# Designing an antibody against the ribonuclease P protein

The target was the protein component of ribonuclease P from Alphaproteobacteria, part of the enzyme that trims precursor tRNAs. The site spanned a set of strands and a neighboring helix, where hydrophobic side chains lay among lysines and arginines.

Target sequence: MPGRLPRLTRRGEFLKVAGRGRKAARPGLVLQALPQPAGGLRLGFTATKKIGNAVARNRAKRRLREAARLTLGEAPPAGWDLVLIARDGTGRRPWPALLGDLRGALRQAGVPEGAAEPGLPPGHAPESAREPRP

The starting binder, an antibody Fv: VH: QVQLVQSGAEVKKPGASVKVSCKAFGYSLLVSNTHWVRQAPGQGLEWVGWIFPELGLTRYAQKFQGRVTMTRDTSISTAYMELSRLRSDDTAVYYCARSRLGLPPGTFKYWGQGTMVTVSS VL: DIQMTQSPSSVSASVGDRVTIACQASQSISNELNWYQQRPGKAPQLLIYKASTLASGVPSRFSGSGSGTDFTLTINSLQPEDFATYYCQQGYSDSLTFGGGTKLEIK

The predicted pose of the binder on its target:
Amino acid sequence: MPGRLPRLTRRGEFLKVAGRGRKAARPGLVLQALPQPAGGLRLGFTATKKIGNAVARNRAKRRLREAARLTLGEAPPAGWDLVLIARDGTGRRPWPALLGDLRGALRQAGVPEGAAEPGLPPGHAPESAREPRP
Amino acid sequence: QVQLVQSGAEVKKPGASVKVSCKAFGYSLLVSNTHWVRQAPGQGLEWVGWIFPELGLTRYAQKFQGRVTMTRDTSISTAYMELSRLRSDDTAVYYCARSRLGLPPGTFKYWGQGTMVTVSS
Amino acid sequence: DIQMTQSPSSVSASVGDRVTIACQASQSISNELNWYQQRPGKAPQLLIYKASTLASGVPSRFSGSGSGTDFTLTINSLQPEDFATYYCQQGYSDSLTFGGGTKLEIK
């Protein structure tokens, strides 16, 4: 079965979400969320020019793609177009904080996320909260 | 408390350009689009377009395509609308407007006080 | 563009009257219809969104109804401060549009 979430690819799709989507801003990203009844989940990723060069922008977008895969991939909520926008600090945001930012933005926008973060004993962090790259 | 404060009235000649500013207080400009709506004297409301400040994305009403440019400066929480090649029928009050968290994006809870732009020979 | 037609263009009424203002969209806009009140010399103020939901702080004498193409704003007990012009606006399409307005004059 496909391990990738469908993507928004056209400027017109991004523009529609920017105009009609509900917005949530966190230190690690800006989320735009547009209901699309009868649709599945589709994701768009973009970055502000303020981040810097192409390497920095691509790293920030890659971090958002991985955060979305971990947060939404197991039980993708149907009926949403989501755009995740990398900000100045997205690339350097500590990984647990970036995951928290995405979860907070989803909650603020009214998007159901997959399984809630498990309740852990005090002082524990799940290993899945670690950034997946070496 | 969100407040939108616009620049002062302008008098222009036909063919000139005008740039109106809208400064947001109390709520992040980055979260929602800033819309521009105009009203000619004694007339109804007319939507001009919007800007999404985080990315600088814009959409303009077809009537204004090619004459309007919307920009922003996020460091001072300010959006701008520039209208070029002014004609006498561009005489109007120009409002900025924004939604709020919890409302649909195209629903205008917050309005600036308006900026009168007069175009006369 | 979606055209929004308001009727009547003006109405005179007495304090205490019930006033109804109609708004018709040229195509279905679901329930994505807003109503604004504009007093002379002032910016518009949001009254109703999503066709029927009162905005915060709006008196309960205002109500909205309709879906699809036909919408109504009702003022059930007209007060002197309700002298204003009322506009509908669709928030459905990528290009937003307003009705032509209804001027309410208090006798």
């Amino acid at each position: 079965m496909p391990g990738r979430l469908p993507r928004l690819t056209r400027r017109g799709e991004f523009l529609k979400v920017a105009g009609r989507g509900r917005k949530a801003a966190r230190p690690g990203l800006v989320l735009q969320a547009l209901p699309q009844p009868a649709g599945g989940l589709r994701l768009g990723f973009t970055a502000t020019k303020k981040i810097g060069n192409a390497v920095a922008r691509n790293r920030a977008k890659r971090r958002l793609r991985e955060a979305a895969r971990l947060t939404l991939g197991e039980a993708p909520p149907a009926g949403w177009d989501l755009v995740l926008i990398a900000r100045d600090g997205t690339g350097r945001r500590p990984w647990p904080a970036l995951l928290g930012d995405l979860r907070g933005a989803l909650r603020q926008a009214g998007v159901p996320e997959g399984a809630a973060e498990p309740g852990l004993p005090p002082g524990h962090a799940p290993e899945s909260a670690r950034e997946p790259r070496p | 408390q969100v407040q939108l404060v616009q620049s002062g009235a302008e008098v222009k000649k036909p063919g000139a350009s005008v740039k109106v500013s809208c400064k947001a207080f109390g709520y992040s400009l980055l979260v929602s689009n800033t819309h521009w709506v105009r009203q000619a004297p004694g007339q109804g409301l007319e939507w001009v377009g919007w800007i999404f400040p985080e990315l600088g994305l814009t959409r303009y009403a077809q009537k204004f395509q090619g004459r309007v440019t919307m920009t922003r400066d996020t460091s001072i929480s300010t959006a701008y609308m520039e209208l070029s090649r002014l004609r006498s029928d561009d005489t109007a009050v120009y409002y900025c407007a924004r939604s709020r968290l919890g409302l649909p994006p195209g629903t205008f809870k917050y309005w600036g006080q308006g900026t009168m732009v007069t175009v006369s020979s | 563009d979606i055209q929004m037609t308001q009727s009547p263009s003006s109405v005179s009424a007495s304090v205490g009257d019930r006033v109804t203002i109609a708004c018709q969209a040229s195509q279905s806009i679901s329930n994505e219809l807003n109503w604004y009140q504009q007093r002379p010399g002032k910016a518009p103020q949001l009254l109703i969104y999503k066709a029927s939901t009162l905005a915060s702080g709006v008196p309960s004498r205002f109500s909205g109804s309709g879906s699809g193409t036909d919408f109504t704003l009702t003022i059930n007990s007209l007060q002197p401060e309700d002298f204003a012009t009322y506009y509908c606006q669709q928030g459905y399409s990528d290009s937003l549009t307003f009705g032509g307005g209804t001027k309410l004059e208090i006798k």

Every structure and binding effect described here was predicted by computer, not measured. Numbering is sequential along each chain and follows no antibody scheme. Binder residues are labeled heavy-chain or light-chain, and each mutant was built on the best design so far and compared with it.

1. With heavy-chain Lys109→Ala introduced, predicted binding stayed about the same. Neither side chain made steady contact with the target from this CDR-H3 position, so losing the long, charged lysine apparently cost the interface nothing. The starting design was kept.

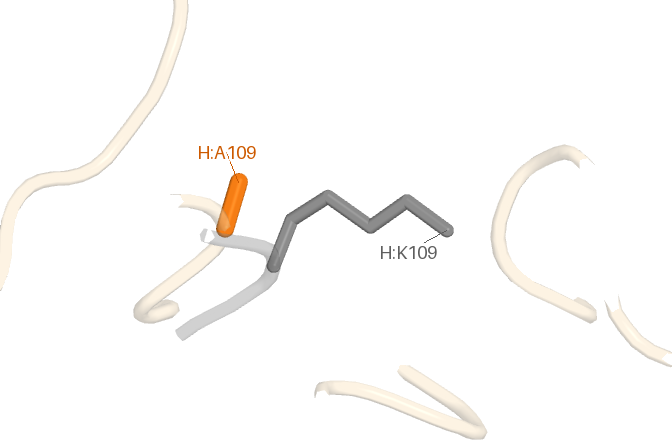
Heavy-chain Lys109→Ala, with the old side chain in gray and the new in orange; target residues, blue in close-ups, were too distant to draw here. These views use one predicted model apiece and draw its polar contacts as dashes; a bond that most other predictions lack is treated as absent in the text.

2. When heavy-chain Trp50→Ile/Glu54→Asp went ahead, the best design so far remained the better predicted binder by a wide margin. In CDR-H2, the tryptophan had rested against target Ala18 and Gly19, and the glutamate against target Thr48. The mutant could not be placed reliably on the target. Both side chains became smaller and may have fallen short of their partners, but their effects could not be separated.

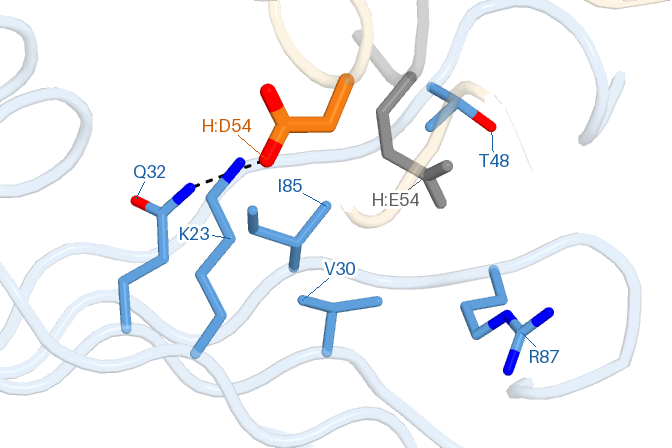
Heavy-chain Glu54→Asp, with target Lys23, Val30, Gln32, Thr48, Ile85 and Arg87.

3. For heavy-chain Trp50→Val, the computed call was far worse. Valine found no steady contact where tryptophan had covered target Ala18 and Gly19. Heavy-chain Phe52 left target Lys23, Gln32 and Ile85 for Leu15 and Ala18, while heavy-chain Asn33 gained a hydrogen bond to target Lys23. Alanine and glycine leave a helix surface open to a broad ring, and removing that ring seemed to draw the phenylalanine away from the strands.

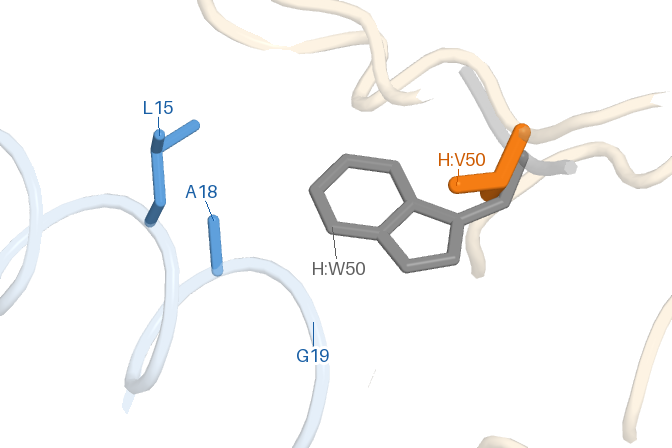
Heavy-chain Trp50→Val beside target Leu15, Ala18 and Gly19.

4. Heavy-chain Trp50→Lys, within the binding region, strongly disfavored predicted binding. The ring's contacts with target Ala18 and Gly19 gave way to an uncertain binding arrangement. Lysine has reach but no flat face, and its positive charge probably suited this basic site poorly.

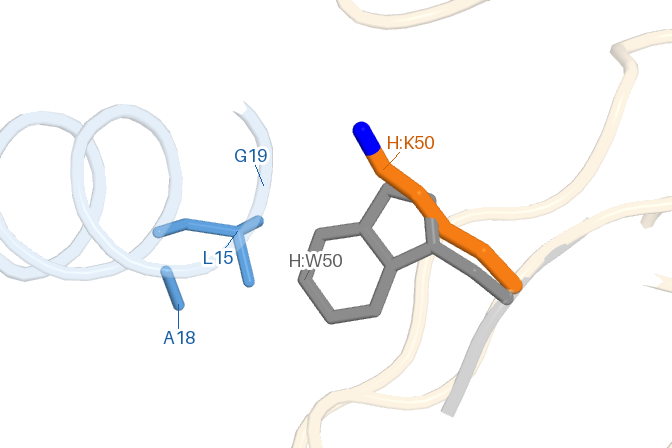
Heavy-chain Trp50→Lys overlaid on the earlier design's pose, with target Leu15, Ala18 and Gly19.

5. Given heavy-chain Asn33→Pro/Leu101→Glu, the antibody was expected to bind far worse. The CDR-H1 asparagine had hydrogen-bonded to the backbone of target Ala18, while the CDR-H3 leucine had only grazed target Lys23 and Gln108. No dependable model of the new complex emerged. Proline's side chain cannot make that hydrogen bond, which offered one explanation, although the glutamate may also have contributed.

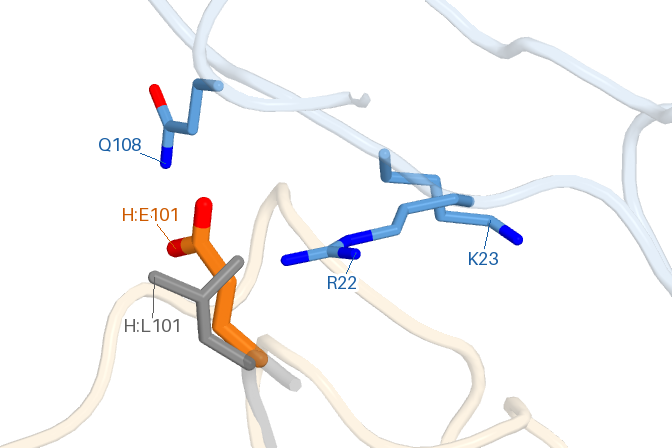
Heavy-chain Leu101→Glu overlaid on the earlier design's pose, with target Arg22, Lys23 and Gln108.

6. With heavy-chain Ser32→Pro introduced, predicted binding improved. This CDR-H1 position only brushed target Lys23 before and after, but its neighbor, heavy-chain Asn33, gained a hydrogen bond to that lysine. Proline restricts the backbone, so it may have held the loop in a shape that presented the asparagine well. The mutation was carried forward.

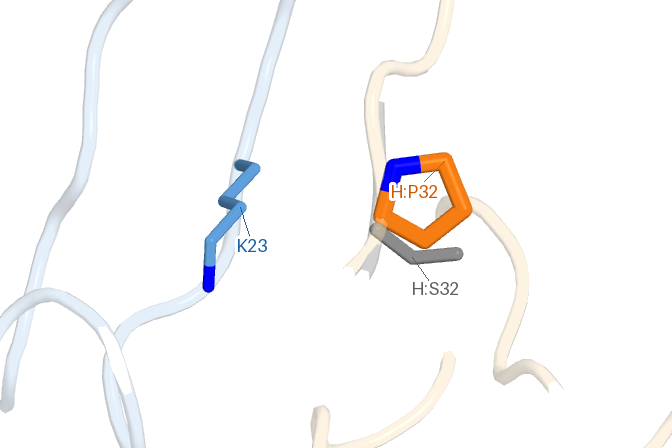
Heavy-chain Ser32→Pro near target Lys23.

7. When heavy-chain Leu55→Phe went ahead, the best design so far stayed far ahead in predicted binding. The CDR-H2 leucine had nestled against Thr46 and Ile85 on the target's strands, whereas the mutant had no well-defined placement. Phenylalanine is also hydrophobic, so the likely problem was fitting a larger, rigid ring into that space.

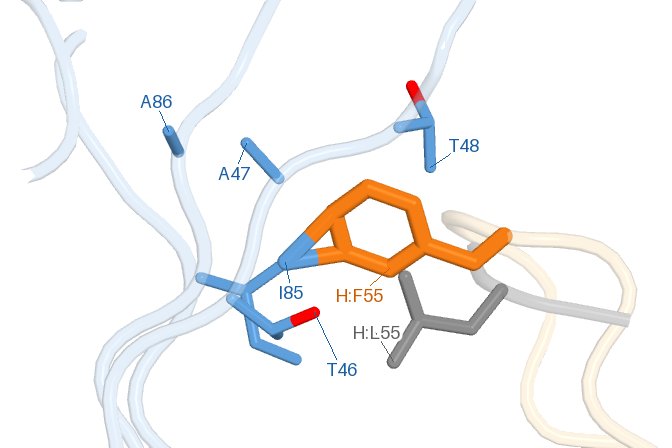
Heavy-chain Leu55→Phe, with target Thr46, Ala47, Thr48, Ile85 and Ala86.

8. For heavy-chain Val31→Lys/Asn33→Gln, the prediction was far worse binding. In CDR-H1, the valine had lightly touched target Lys23, and the asparagine had hydrogen-bonded to both that lysine and the backbone of target Ala18. The mutant's contacts could not be established. Glutamine's extra carbon could have misaligned those bonds, or the new lysine could have been repelled by the target's own.

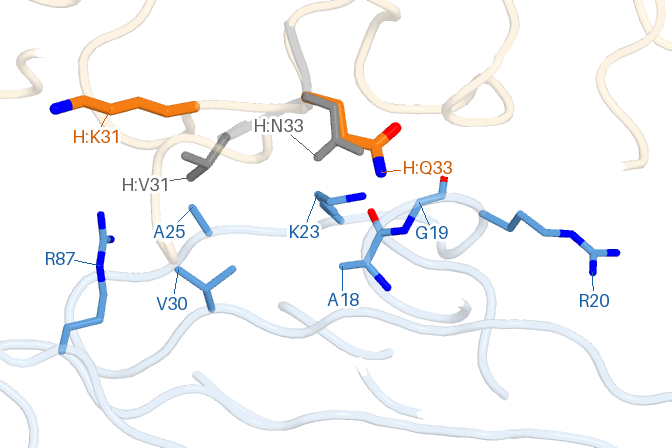
Heavy-chain Val31→Lys/Asn33→Gln overlaid on the earlier design's pose, with target residues including Ala18, Lys23, Ala25 and Val30.

9. Heavy-chain Leu57→Arg in CDR-H2 weighed heavily against binding in the model. Leucine had leaned on Leu15 of the target's helix, and with arginine the antibody found no convincing position. Replacing one half of a hydrophobic pair with a positive charge was probably costly on an already basic helix.

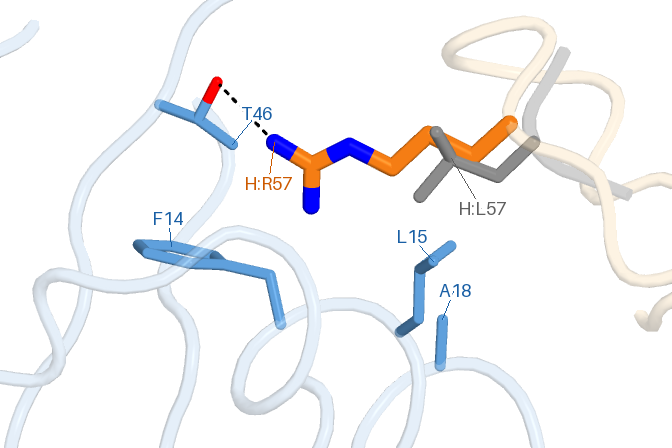
Heavy-chain Leu57→Arg, with target Phe14, Leu15, Ala18 and Thr46.

10. Given light-chain Asp94→Trp, the antibody was predicted to bind worse. The CDR-L3 aspartate had only skimmed target Lys16 and Arg20, while tryptophan lay against target Leu15 and Lys16. The added contact did not pay off, perhaps because a negative charge near those basic residues was worth more than the packing.

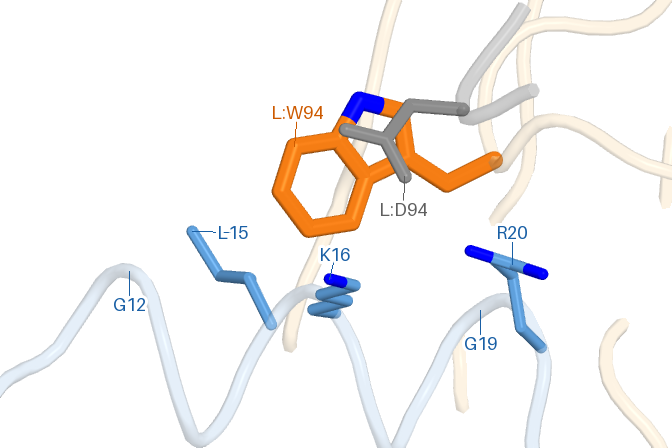
Light-chain Asp94→Trp, with target Gly12, Leu15, Lys16, Gly19 and Arg20.

11. With heavy-chain Trp50→Tyr introduced, predicted binding weakened sharply. In the best design so far, tryptophan covered target Leu15, Ala18 and Gly19, but the tyrosine mutant yielded no trustworthy complex. Taken with valine and lysine, this suggested that the position needed the breadth of tryptophan's fused rings, and that being aromatic was not enough.

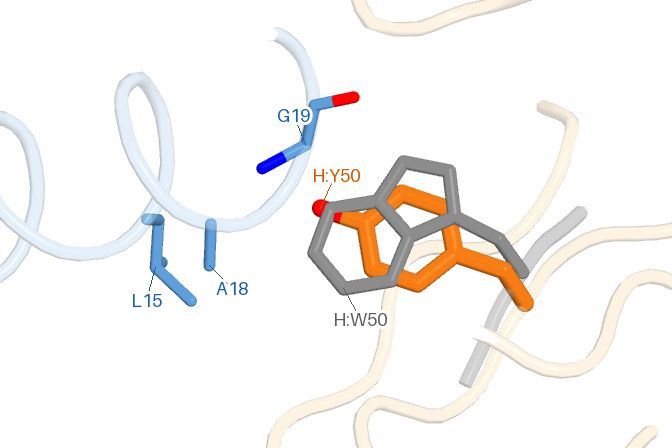
Heavy-chain Trp50→Tyr beside target Leu15, Ala18 and Gly19.

12. When heavy-chain Asn33→Glu went ahead, the best design so far remained much the stronger predicted binder. Asparagine had linked the backbone of target Ala18 with target Lys23, and the mutant's placement was unresolved. Glutamate could in principle pair with the lysine, but it is longer and normally cannot donate a hydrogen bond. Precise bonding seemed to matter more here than opposite charge.

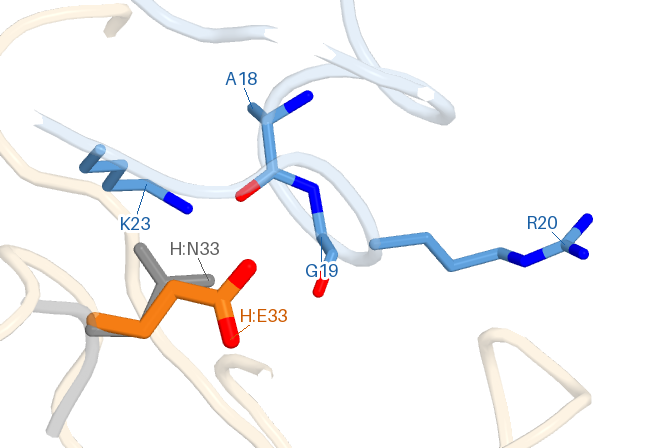
Heavy-chain Asn33→Glu overlaid on the earlier design's pose, with target Ala18, Gly19, Arg20 and Lys23.

13. For heavy-chain Leu55→Asn, the computed verdict was far worse. Leucine had sat against target Thr46 and Ile85, and no reliable arrangement was found with asparagine, which is similar in size but polar. Alongside the phenylalanine result, this implied a need for both hydrophobic character and a leucine-like shape.

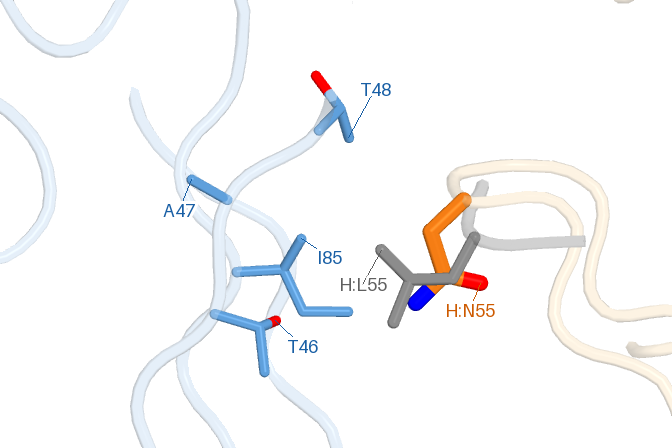
Heavy-chain Leu55→Asn, with target Thr46, Ala47, Thr48 and Ile85.

14. Heavy-chain Ser28→Gly/Leu29→Phe in CDR-H1 favored predicted binding. Neither the serine nor the glycine steadily touched the target, and the leucine's faint contact with target Ala25 disappeared with phenylalanine. Nearby, heavy-chain Val31 settled onto target Lys23 and Val30. Meanwhile, heavy-chain Leu55 lost its packing against target Thr46, and heavy-chain Thr74, in the framework, lost its hydrogen bond to target Lys50. The pair may have reshaped the loop to seat the valine better, though neither mutation could be credited alone. Both were carried forward.

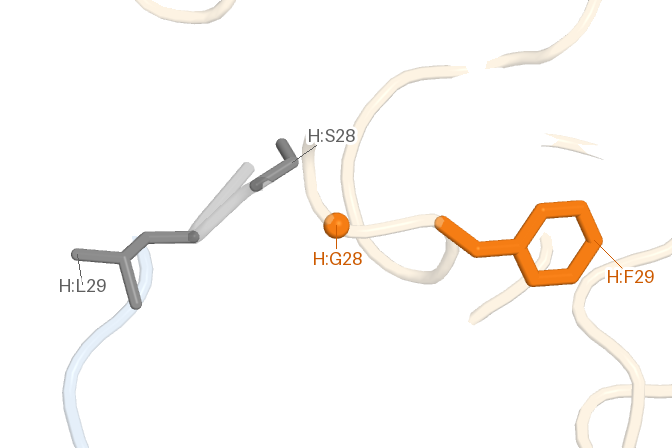
Heavy-chain Ser28→Gly/Leu29→Phe, with the old binder overlaid on the new pose and no target residue near enough to draw.

15. Given heavy-chain Val31→Trp/light-chain Asp94→Phe, the antibody was expected to bind much worse. The valine had by now fitted against target Lys23, Ala25 and Val30, and the aspartate had formed a salt bridge with target Lys16. The mutant could not be positioned with confidence. Tryptophan may have crowded the strands, and phenylalanine could not keep the salt bridge, so either or both might have been responsible.

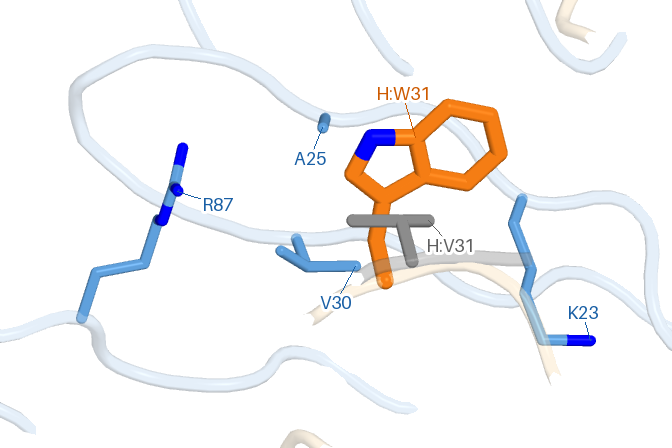
Heavy-chain Val31→Trp, with target Lys23, Ala25, Val30 and Arg87.

16. With heavy-chain Glu54→Leu introduced, modelled binding improved. The CDR-H2 glutamate had touched target Thr48 and formed a salt bridge with target Arg87. Leucine gave up the bridge but kept the threonine contact and reached target Val30 and Ile85. A close approach between the like charges of light-chain Lys50 and target Arg22 also disappeared. Covering the hydrophobic patch plausibly outweighed the salt bridge, since charged groups pay a price for shedding water. The mutation was carried forward.

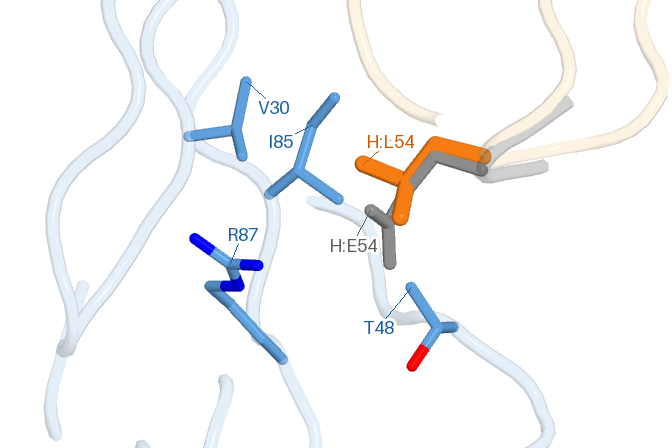
Heavy-chain Glu54→Leu, with target Val30, Thr48, Ile85 and Arg87.

17. When heavy-chain Thr58→Lys went ahead, the mutant roughly matched the best design so far in predicted binding. Both residues made only glancing contact with target Leu15, suggesting that this CDR-H2 side chain lay outside the closely packed area. The threonine was kept.

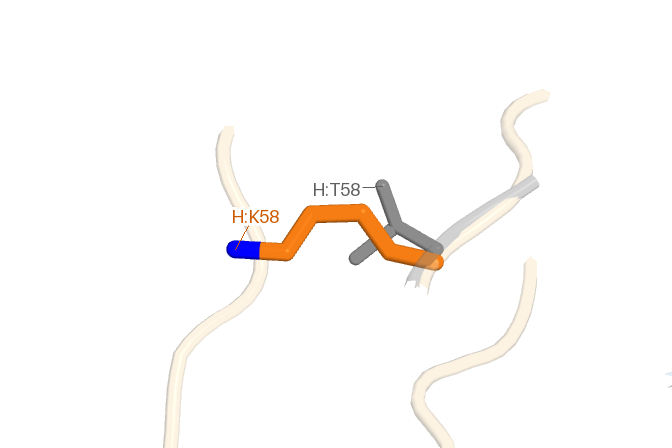
Heavy-chain Thr58→Lys, with no target residue near enough to draw.

The best design overall was mutant 16, carrying heavy-chain Ser28→Gly/Leu29→Phe/Ser32→Pro/Glu54→Leu. It was predicted to bind far better than the starting antibody, and its interface was modelled with confidence.

Its sequence: VH: QVQLVQSGAEVKKPGASVKVSCKAFGYGFLVPNTHWVRQAPGQGLEWVGWIFPLLGLTRYAQKFQGRVTMTRDTSISTAYMELSRLRSDDTAVYYCARSRLGLPPGTFKYWGQGTMVTVSS VL: DIQMTQSPSSVSASVGDRVTIACQASQSISNELNWYQQRPGKAPQLLIYKASTLASGVPSRFSGSGSGTDFTLTINSLQPEDFATYYCQQGYSDSLTFGGGTKLEIK

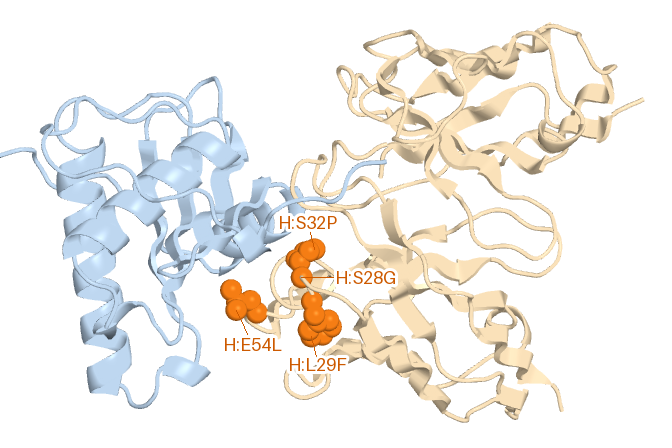
The whole final complex, with the target in pale blue, the binder in pale orange and the side chains that differ from the start as orange spheres.

So what did this target want from a binder? The predictions favored a closely fitted hydrophobic center in CDR-H2. On the helix, heavy-chain Trp50 laid its broad ring over target Ala18 and Gly19, and heavy-chain Leu57 met target Leu15. On the strands, heavy-chain Phe52 covered target Lys23, Gln32 and Ile85. Beside it, heavy-chain Leu54 and Leu55 supplied medium-sized aliphatic side chains for the patch formed by target Val30, Thr46, Thr48 and Ile85.

Around that center, the predictions favored a short amide at heavy-chain Asn33, hydrogen-bonded to target Lys23 and the backbone of target Ala18, and a compact heavy-chain Val31 against target Lys23 and Val30. Proline at heavy-chain position 32 and the glycine and phenylalanine pair at 28 and 29 appeared to help indirectly, through loop shape. In the final model, heavy-chain Leu101 and Pro105 added packing along the target's stretch from Arg20 to Lys23. The backbones of heavy-chain Gly102 and light-chain Tyr92 hydrogen-bonded to target Arg22 and Arg20, respectively.

The predictions argued against smaller side chains at heavy-chain position 50, a bulky ring or polar group at 55, arginine at 57, and a large aromatic in place of light-chain Asp94. They also cautioned against choosing acidic residues simply because the target was basic: glutamate fared worse than asparagine at heavy-chain position 33 and worse than leucine at 54.